The target is a RidA family protein from Aliidongia dinghuensis.

Target sequence: MTLDPALAVGGDPGHMSSRTFHARGIGRIILPHQSGELEMAKLTRIGVGPRLCEAVIHGDIIYLSGQVADKAAGQSVAAQTTDILGQIDRILADAGTDKTKIIEATIWLADISTFAEMNSVWDKWVPQGNTPSRACVEAKLARPDLTVEIRVNAAL

Starting binder: SEEEEQDRRDERALRSPRAQLRYLKRKLEKLEKKGLKSEEDKKAYVDYYERKKATQEKFFPILEEYSNRKRREREAAGGGDGDDRDDRQ

Backbone model:
Amino acid sequence: MTLDPALAVGGDPGHMSSRTFHARGIGRIILPHQSGELEMAKLTRIGVGPRLCEAVIHGDIIYLSGQVADKAAGQSVAAQTTDILGQIDRILADAGTDKTKIIEATIWLADISTFAEMNSVWDKWVPQGNTPSRACVEAKLARPDLTVEIRVNAAL
Amino acid sequence: SEEEEQDRRDERALRSPRAQLRYLKRKLEKLEKKGLKSEEDKKAYVDYYERKKATQEKFFPILEEYSNRKRREREAAGGGDGDDRDDRQ
């Protein structure tokens, strides 16, 4: 049951923010929805399947599933990376954000010797001045025709 | 078809809040780059932030329902693939 004070239901859902901003100062951020009797920690699940979602939104962050090639499966690491980064761009844009808000990226390569090839695509795509934290490691992926997997989360 | 009509309605319902979120994001980013030095800028930041949260609150349920309906439609068109579409991730 949602307990919706008049502020949350009939008025300005974000109007409670004045209390939440005192200690943090304007300009810091913040502030996922920490106001009201109901903490707004609800999850929004995008593209729900039986085993996983395309993405989950919690607070001010969207968490994507690891993306692997669709159209480029079985093609080169560069082609798979291009396909994957396009999927990430699409998912972020659909949720109202973009790659400049990516916080963390994890890259798995089936063969670490392809590191430079993957980076040749990544380096052209990644937003200069807003690069994410990143790890890139070797791991066997779910199918042999998949050679790159990238997982990101991003601020909304 | 009825599915095509529903898609058009949903896509129309998503378009305006998505555009509003892009606008509010740009305004917040501009103020962040200025450093929020004046009280006027701080008040504007709070206003844009609150409007962003209000817009998201209306937008995310619509996005959730749309994305999940589209996923179910793809699965139905796949003819009973079971859960194998997620096996690549």
């Amino acid at each position: 049951m949602t307990l919706d004070p008049a502020l949350a239901v009939g008025g300005d859902p974000g109007h409670m923010s004045s209390r939440t901003f005192h200690a943090r100062g304007i300009g810091r951020i913040i502030l996922p929805h920490q106001s009201g009797e109901l903490e707004m920690a609800k999850l929004t699940r995008i593209g729900v399947g039986p085993r996983l979602c395309e993405a989950v939104i919690h607070g001010d962050i969207i968490y994507l599933s690891g993306q692997v090639a669709d159209k480029a499966a079985g093609q080169s690491v560069a082609a798979q990376t291009t396909d994957i980064l396009g999927q990430i761009d699409r998912i972020l844009a659909d949720a109202g954000t973009d790659k400049t808000k990516i916080i963390e990226a994890t890259i798995w390569l089936a063969d670490i010797s392809t590191f430079a090839e993957m980076n040749s695509v990544w380096d052209k795509w990644v937003p200069q001045g807003n690069t994410p934290s990143r790890a890139c490691v070797e791991a066997k992926l779910a199918r042999p025709d998949l050679t790159v997997e990238i997982r990101v989360n991003a601020a909304l | 078809s009825e599915e095509e009509e529903q898609d058009r309605r949903d896509e129309r319902a998503l378009r305006s809040p998505r555009a509003q979120l892009r606008y509010l994001k740009r305004k917040l980013e501009k103020l962040e780059k200025k450093g929020l030095k004046s009280e006027e800028d701080k008040k504007a930041y709070v206003d844009y932030y609150e409007r962003k949260k209000a817009t998201q609150e209306k937008f995310f349920p619509i996005l959730e329902e749309y994305s999940n309906r589209k996923r179910r439609e793809r699965e139905a068109a796949g003819g009973g693939d079971g859960d194998d579409r997620d096996d690549r991730q």

Every structure and binding outcome described here is a computed prediction, not a laboratory measurement.

Round 1 makes the binder mutation Phe59Met, and predicted binding is improved. In the binder's second helix, both side chains rest against the target's Ala95, but methionine is slimmer and more flexible. That may let neighbors settle closer: binder Leu63 now reaches target Asp94, and binder Arg18 forms a salt bridge with it, although binder Asn68 loses a hydrogen bond. This design becomes the current lead.

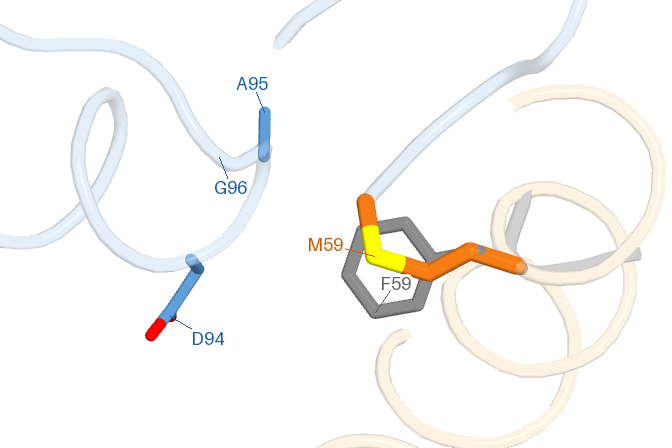
Phe59Met beside target Asp94, Ala95 and Gly96, with the old side chain gray, the new one orange and target residues blue. Each close-up shows one of several predicted models, with close polar atoms joined by dashes; only those that persist from model to model count as bonds in the text.

Round 2 tries Glu64Gln, which leaves predicted binding unchanged. Like glutamate, glutamine at this second-helix position lies against target Thr44 and hydrogen bonds to the backbone of Arg45, so the charge seems dispensable. The current lead keeps Glu64.

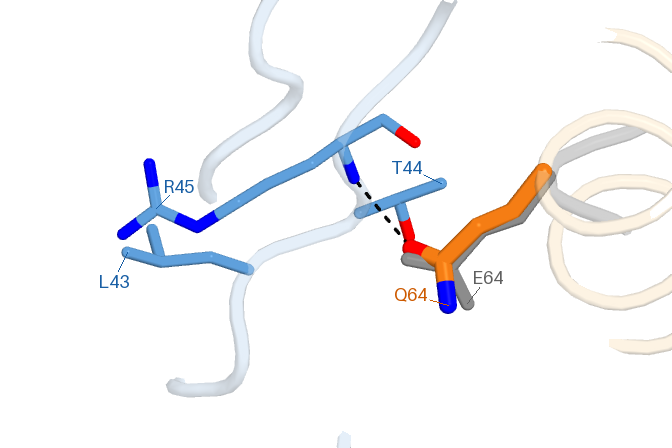
Glu64Gln with target Leu43, Thr44 and Arg45.

Round 3 pairs Glu29Phe with Arg88Gln, and the predicted effect is negative. In the first helix, phenylalanine gives up a salt bridge to target Lys101 and finds no lasting partner. In the binder's tail, glutamine stays against target Arg143 and Leu146 but loses arginine's bonds to Asp70 and the Ala69 backbone. Either loss could matter, and neither mutation is kept.

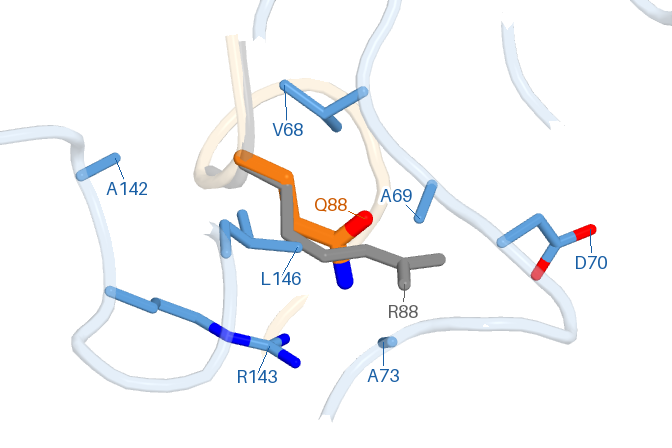
Arg88Gln among target Val68, Ala69, Asp70, Arg143 and Leu146.

In round 4, Lys25Asn and Glu64Leu are predicted to diminish binding sharply. The short, neutral asparagine in the first helix loses lysine's salt bridge to target Asp98 and only grazes the surface. Leucine still meets target Thr44, but its side chain cannot hydrogen bond, and the link to the Arg45 backbone disappears. Since glutamine was tolerated, position 64 may need a polar tip, though the pairing leaves this open. Both are discarded.

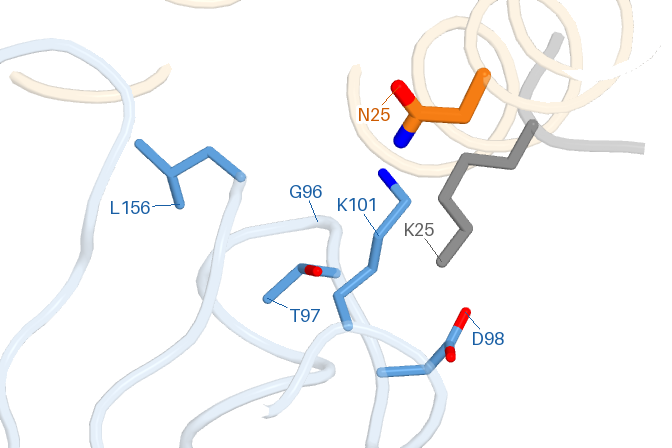
Lys25Asn near target Gly96, Asp98, Lys101 and Leu156.

Round 5 combines Tyr49Leu and Met59Ser, both in the second helix, and predicted binding is greatly reduced. Leucine lacks the hydroxyl for tyrosine's hydrogen bond to target Asp60. Serine bonds to the backbone of target Asp94 but gives up the nonpolar contact with Ala95, and the binder shifts position. The new bond apparently cannot offset these losses, and the current lead stands.

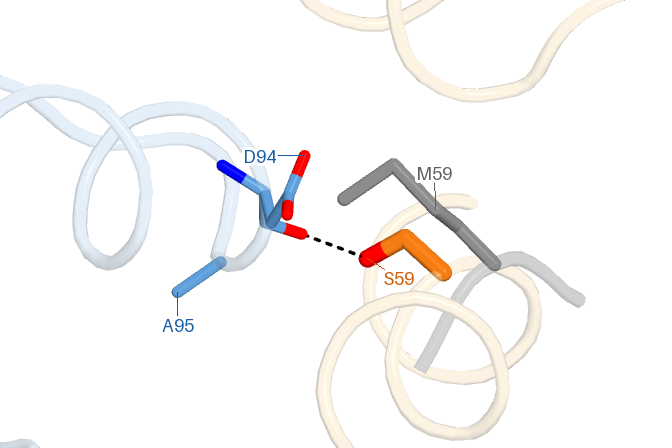
Met59Ser by target Asp94 and Ala95, with the old binder overlaid on the new pose.

Round 6 introduces Lys52Leu and Asp86Gln, with a negative predicted effect. In the second helix, leucine loses lysine's hydrogen bond to the backbone of Leu156, the last residue of the target chain. In the tail, glutamine leaves aspartate's site on target Arg51 and Leu52 and merely brushes Arg143. The binder moves, plausibly because two polar anchors are gone, and the pair is dropped.

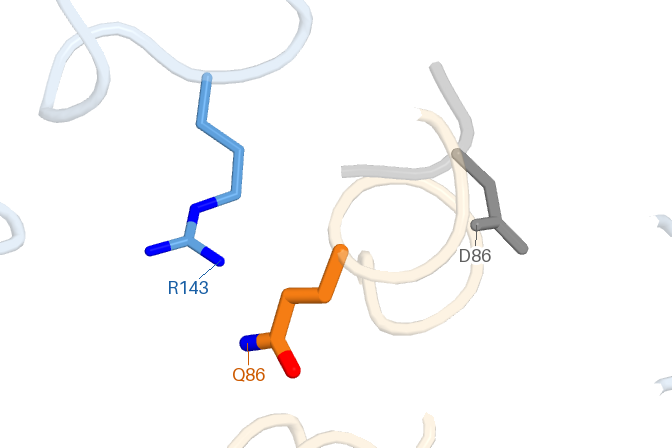
Asp86Gln near target Arg143, with the old binder superimposed on the new pose.

Round 7 tests Lys25Phe alone, and predicted binding holds steady. The salt bridge to target Asp98 goes, as does the one from binder Glu29 to target Lys101, while the ring settles against target Thr97 and Leu156. Nonpolar contact may compensate here in a way that asparagine's light touch could not. The current lead retains Lys25.

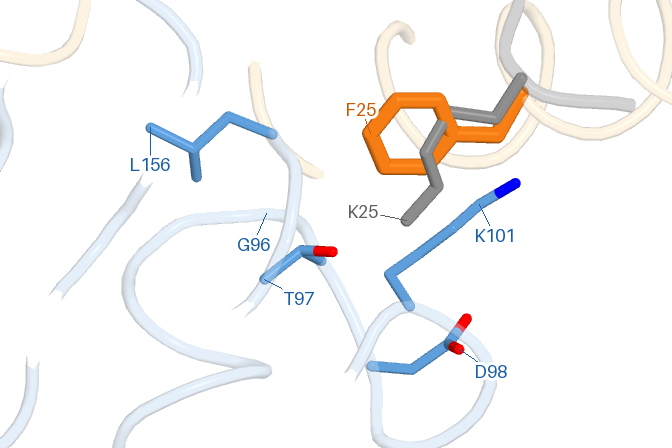
Lys25Phe with target Thr97, Asp98, Lys101 and Leu156.

In round 8, Phe60Trp with Leu63Glu is predicted to diminish binding severely. No reliable bound arrangement emerges, so only the old contacts offer clues. From the second helix, Phe60 covers target Thr44, Ile57 and Leu156, while Leu63 lies on Ile46, Asp94 and Ala95. Tryptophan may be too bulky, and glutamate would bring negative charge to a largely nonpolar patch beside an aspartate. Neither is carried forward.

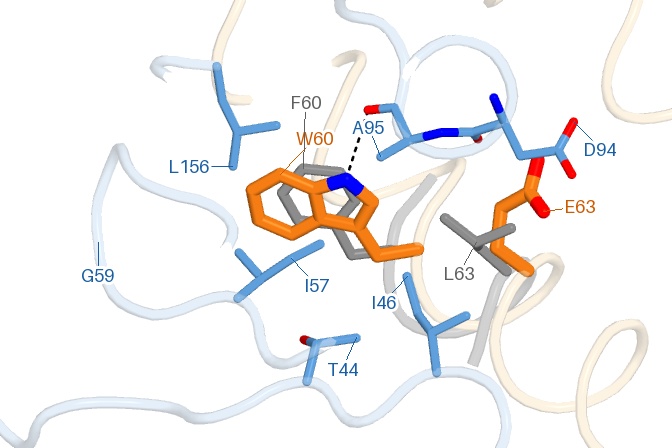
Phe60Trp and Leu63Glu with target Thr44, Ile46, Ile57, Asp94, Ala95 and Leu156.

Round 9 brings Gln56Leu and Asp86Glu, and the predicted effect is strongly negative. Again the binder cannot be placed with confidence. Gln56, in the second helix, only skims target Leu156, while Asp86 bonds to the backbone of target Arg51. A longer side chain might upset that bond, but these contacts do not readily explain so large a drop. The current lead stays.

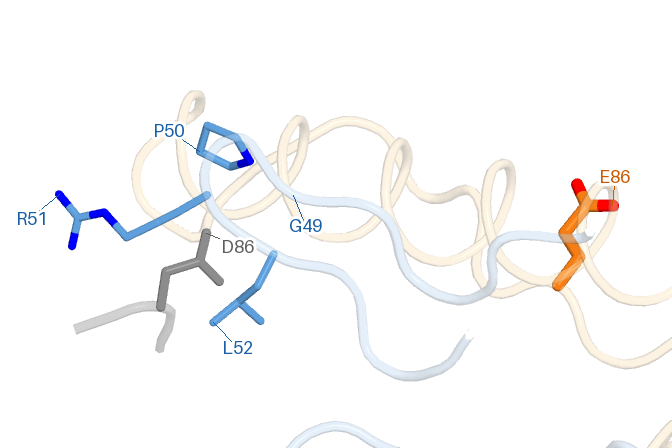
Asp86Glu near target Pro50, Arg51 and Leu52, with the variant placed on the earlier design's pose.

Round 10 reverses a charge in the tail with Asp83Arg, and predicted binding is essentially the same. Neither side chain holds a persistent contact with the target, which probably explains the tolerance. Asp83 remains.

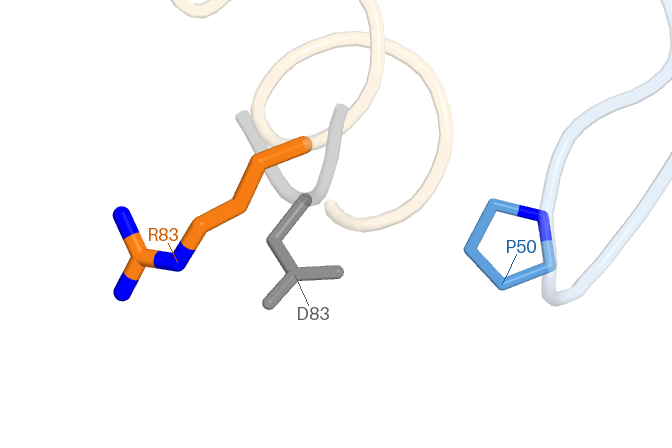
Asp83Arg near target Pro50.

For Arg71Phe with Gln89Thr, in round 11, the predicted effect is neutral. Late in the second helix, phenylalanine trades a hydrogen bond to the backbone of target Gly47 for contact with Gly49, while staying on Val48. At the tail's end, threonine trades a bond to target Gly66 for contact with Val68. Binder Arg88 also loses its bonds to target Ala69 and Asp70, so these seem not to be essential. The current lead is unchanged.

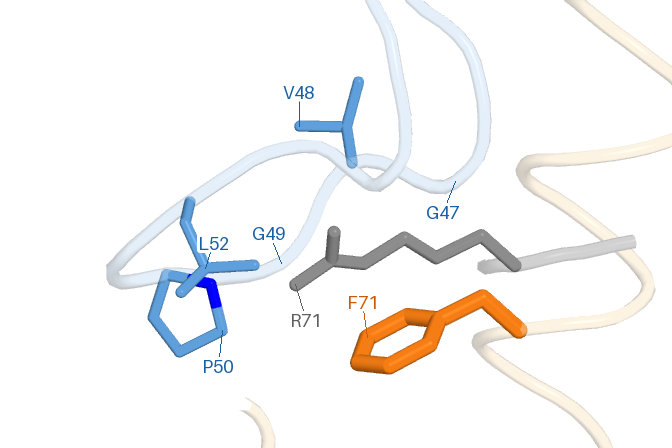
Arg71Phe along target Gly47, Val48 and Gly49.

Round 12 makes Ser67Glu and Asp87Glu, and predicted binding is reduced. In the tail, Glu87 preserves the salt bridge to target Arg51. In the second helix, Glu67 still touches target Ile46, but it loses serine's hydrogen bond to the Gly47 backbone and approaches the like-charged Asp94. Position 67 is thus the likelier cause, though it is not tested alone. Both are set aside.

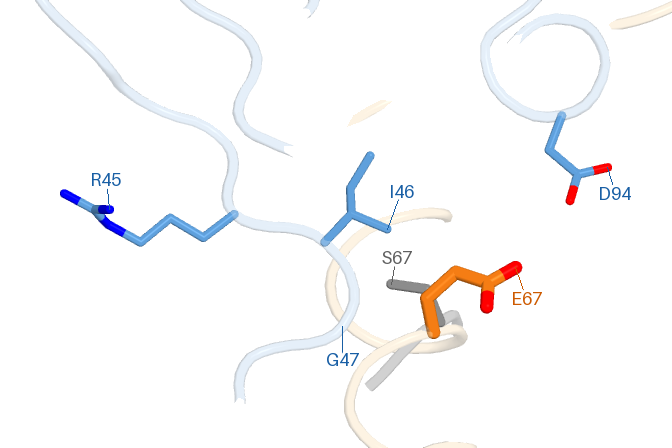
Ser67Glu with target Ile46, Gly47 and Asp94.

Round 13 applies Leu63Val and Arg71Lys, which are predicted to diminish binding. The shorter valine keeps target Ile46 and Asp94 but no longer reaches Ala95. Lysine stays on target Gly47 and Val48 without arginine's hydrogen bond. Because that bond also vanished in round 11 at no net cost, suspicion falls more on valine. Neither enters the current lead.

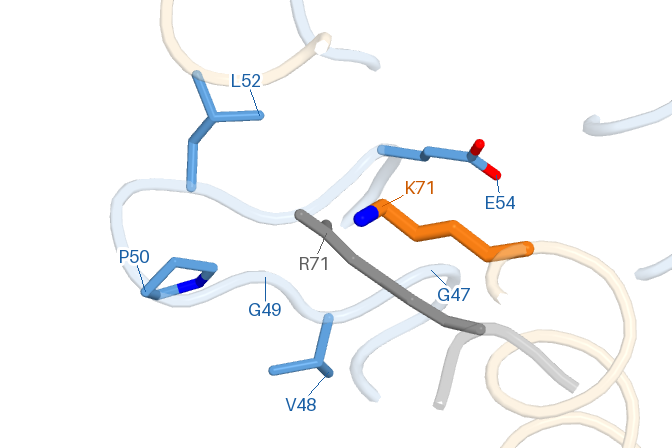
Arg71Lys beside target Gly47, Val48 and Gly49.

With Arg18Val in round 14, predicted binding shows no real change. This first-helix position loses its salt bridge and hydrogen bond to target Asp94, while binder Leu21 gains contact with target Gly96. The arginine's bonds may be worth little, as is common where water competes for charged groups. The current lead keeps Arg18.

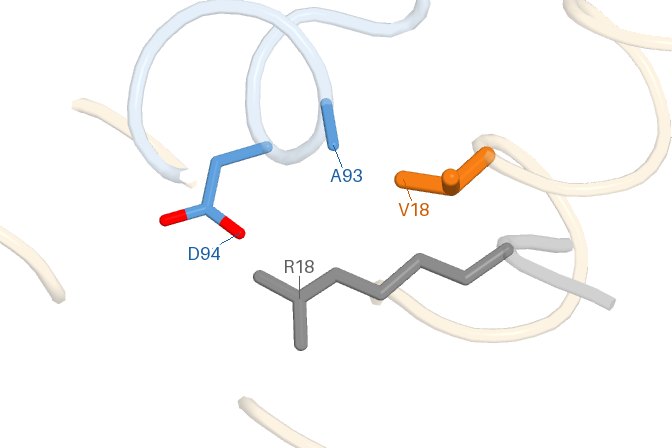
Arg18Val next to target Ala93 and Asp94.

Round 15 joins Glu29Leu to Leu63Thr, and predicted binding falls steeply. The modelled complex is too uncertain to show new contacts. Leucine cannot make the salt bridge to target Lys101, but round 7 tolerated that loss. Placing a small, polar threonine over target Ile46 and Ala95 is the more plausible problem. The pair is rejected.

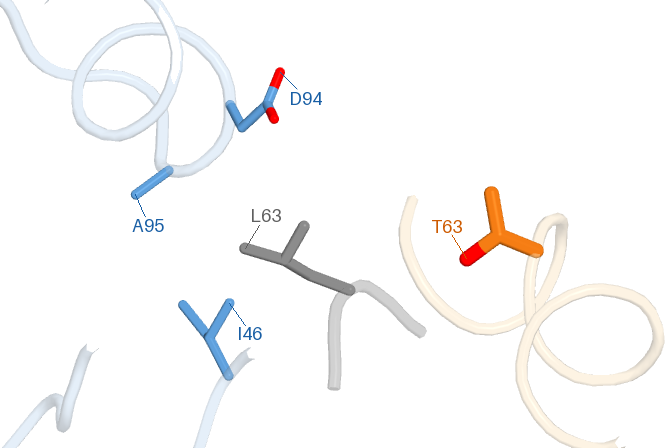
Leu63Thr by target Ile46, Asp94 and Ala95, with the variant overlaid on the earlier design's pose.

In round 16, Pro17Leu and Arg26Lys are predicted to boost binding. Neither first-helix position makes sustained contact with the target before or after, and binder Lys25 even loses its salt bridge to target Asp98. The contacts do not explain the gain, which might arise within the binder's own helix. Both mutations join Met59 in the current lead.

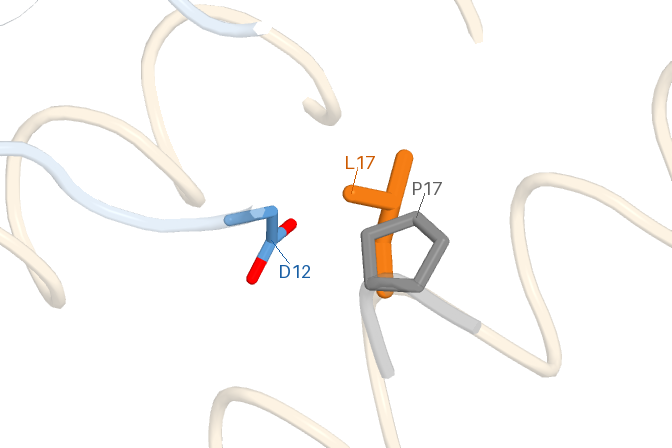
Pro17Leu and target Asp12, with the old binder laid over the new pose.

Round 17 tries Glu50Met with Leu63Gln, and the predicted effect is negative. Position 50, in the second helix, has no stable target partner either way. Glutamine at 63 keeps target Ile46 and Asp94 but loses Ala95, as valine did. The binder shifts, and its Arg88 loses contact with target Ala69 and Arg143. This again suggests that the patch prefers leucine, and the current lead is retained.

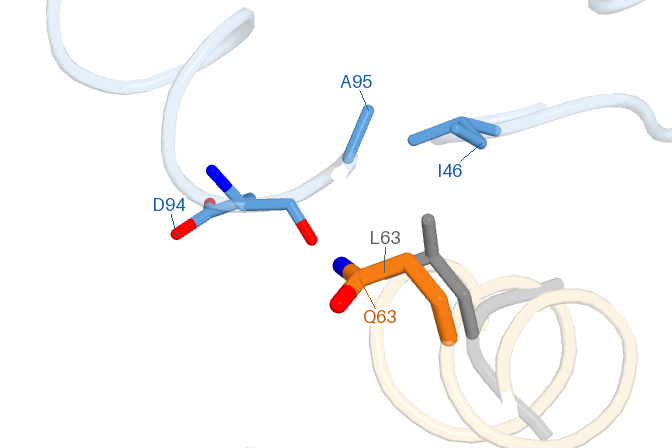
Leu63Gln against target Ile46, Asp94 and Ala95.

The best design overall comes from round 16 and carries Pro17Leu, Arg26Lys and Phe59Met. Its interface is modelled with confidence, and it is predicted to bind better than the starting binder.

Final sequence: SEEEEQDRRDERALRSLRAQLRYLKKKLEKLEKKGLKSEEDKKAYVDYYERKKATQEKMFPILEEYSNRKRREREAAGGGDGDDRDDRQ

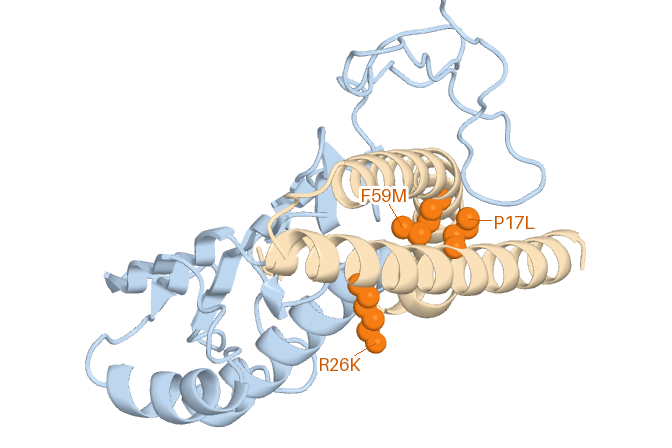
The whole final complex, with the target pale blue, the binder pale orange and side chains that differ from the start as orange spheres.

The predictions favor a binder whose second helix lays nonpolar side chains across the target's Ile46, Ile57, Ala95 and Leu156. Methionine at binder position 59 outperforms phenylalanine, and Phe60 and Leu63 are best retained. Every design that replaces Leu63 fares worse, although each also carries a second mutation. Around this core, the predictions favor hydrogen bonds to the target's backbone: Lys52 to Leu156, glutamate or glutamine at 64 to Arg45, and Ser67 and Asn68 to Gly47 and Val48. In the binder's tail, Asp86 and an acidic residue at 87 suit the target's Arg51 and Leu52.

Binder positions 18, 71, 83 and 89 appear more forgiving, and 25 accepts lysine or phenylalanine. The predictions argue against shortening or adding polarity to the core side chains, placing negative charge near the target's Asp94, and stripping several polar anchors at once.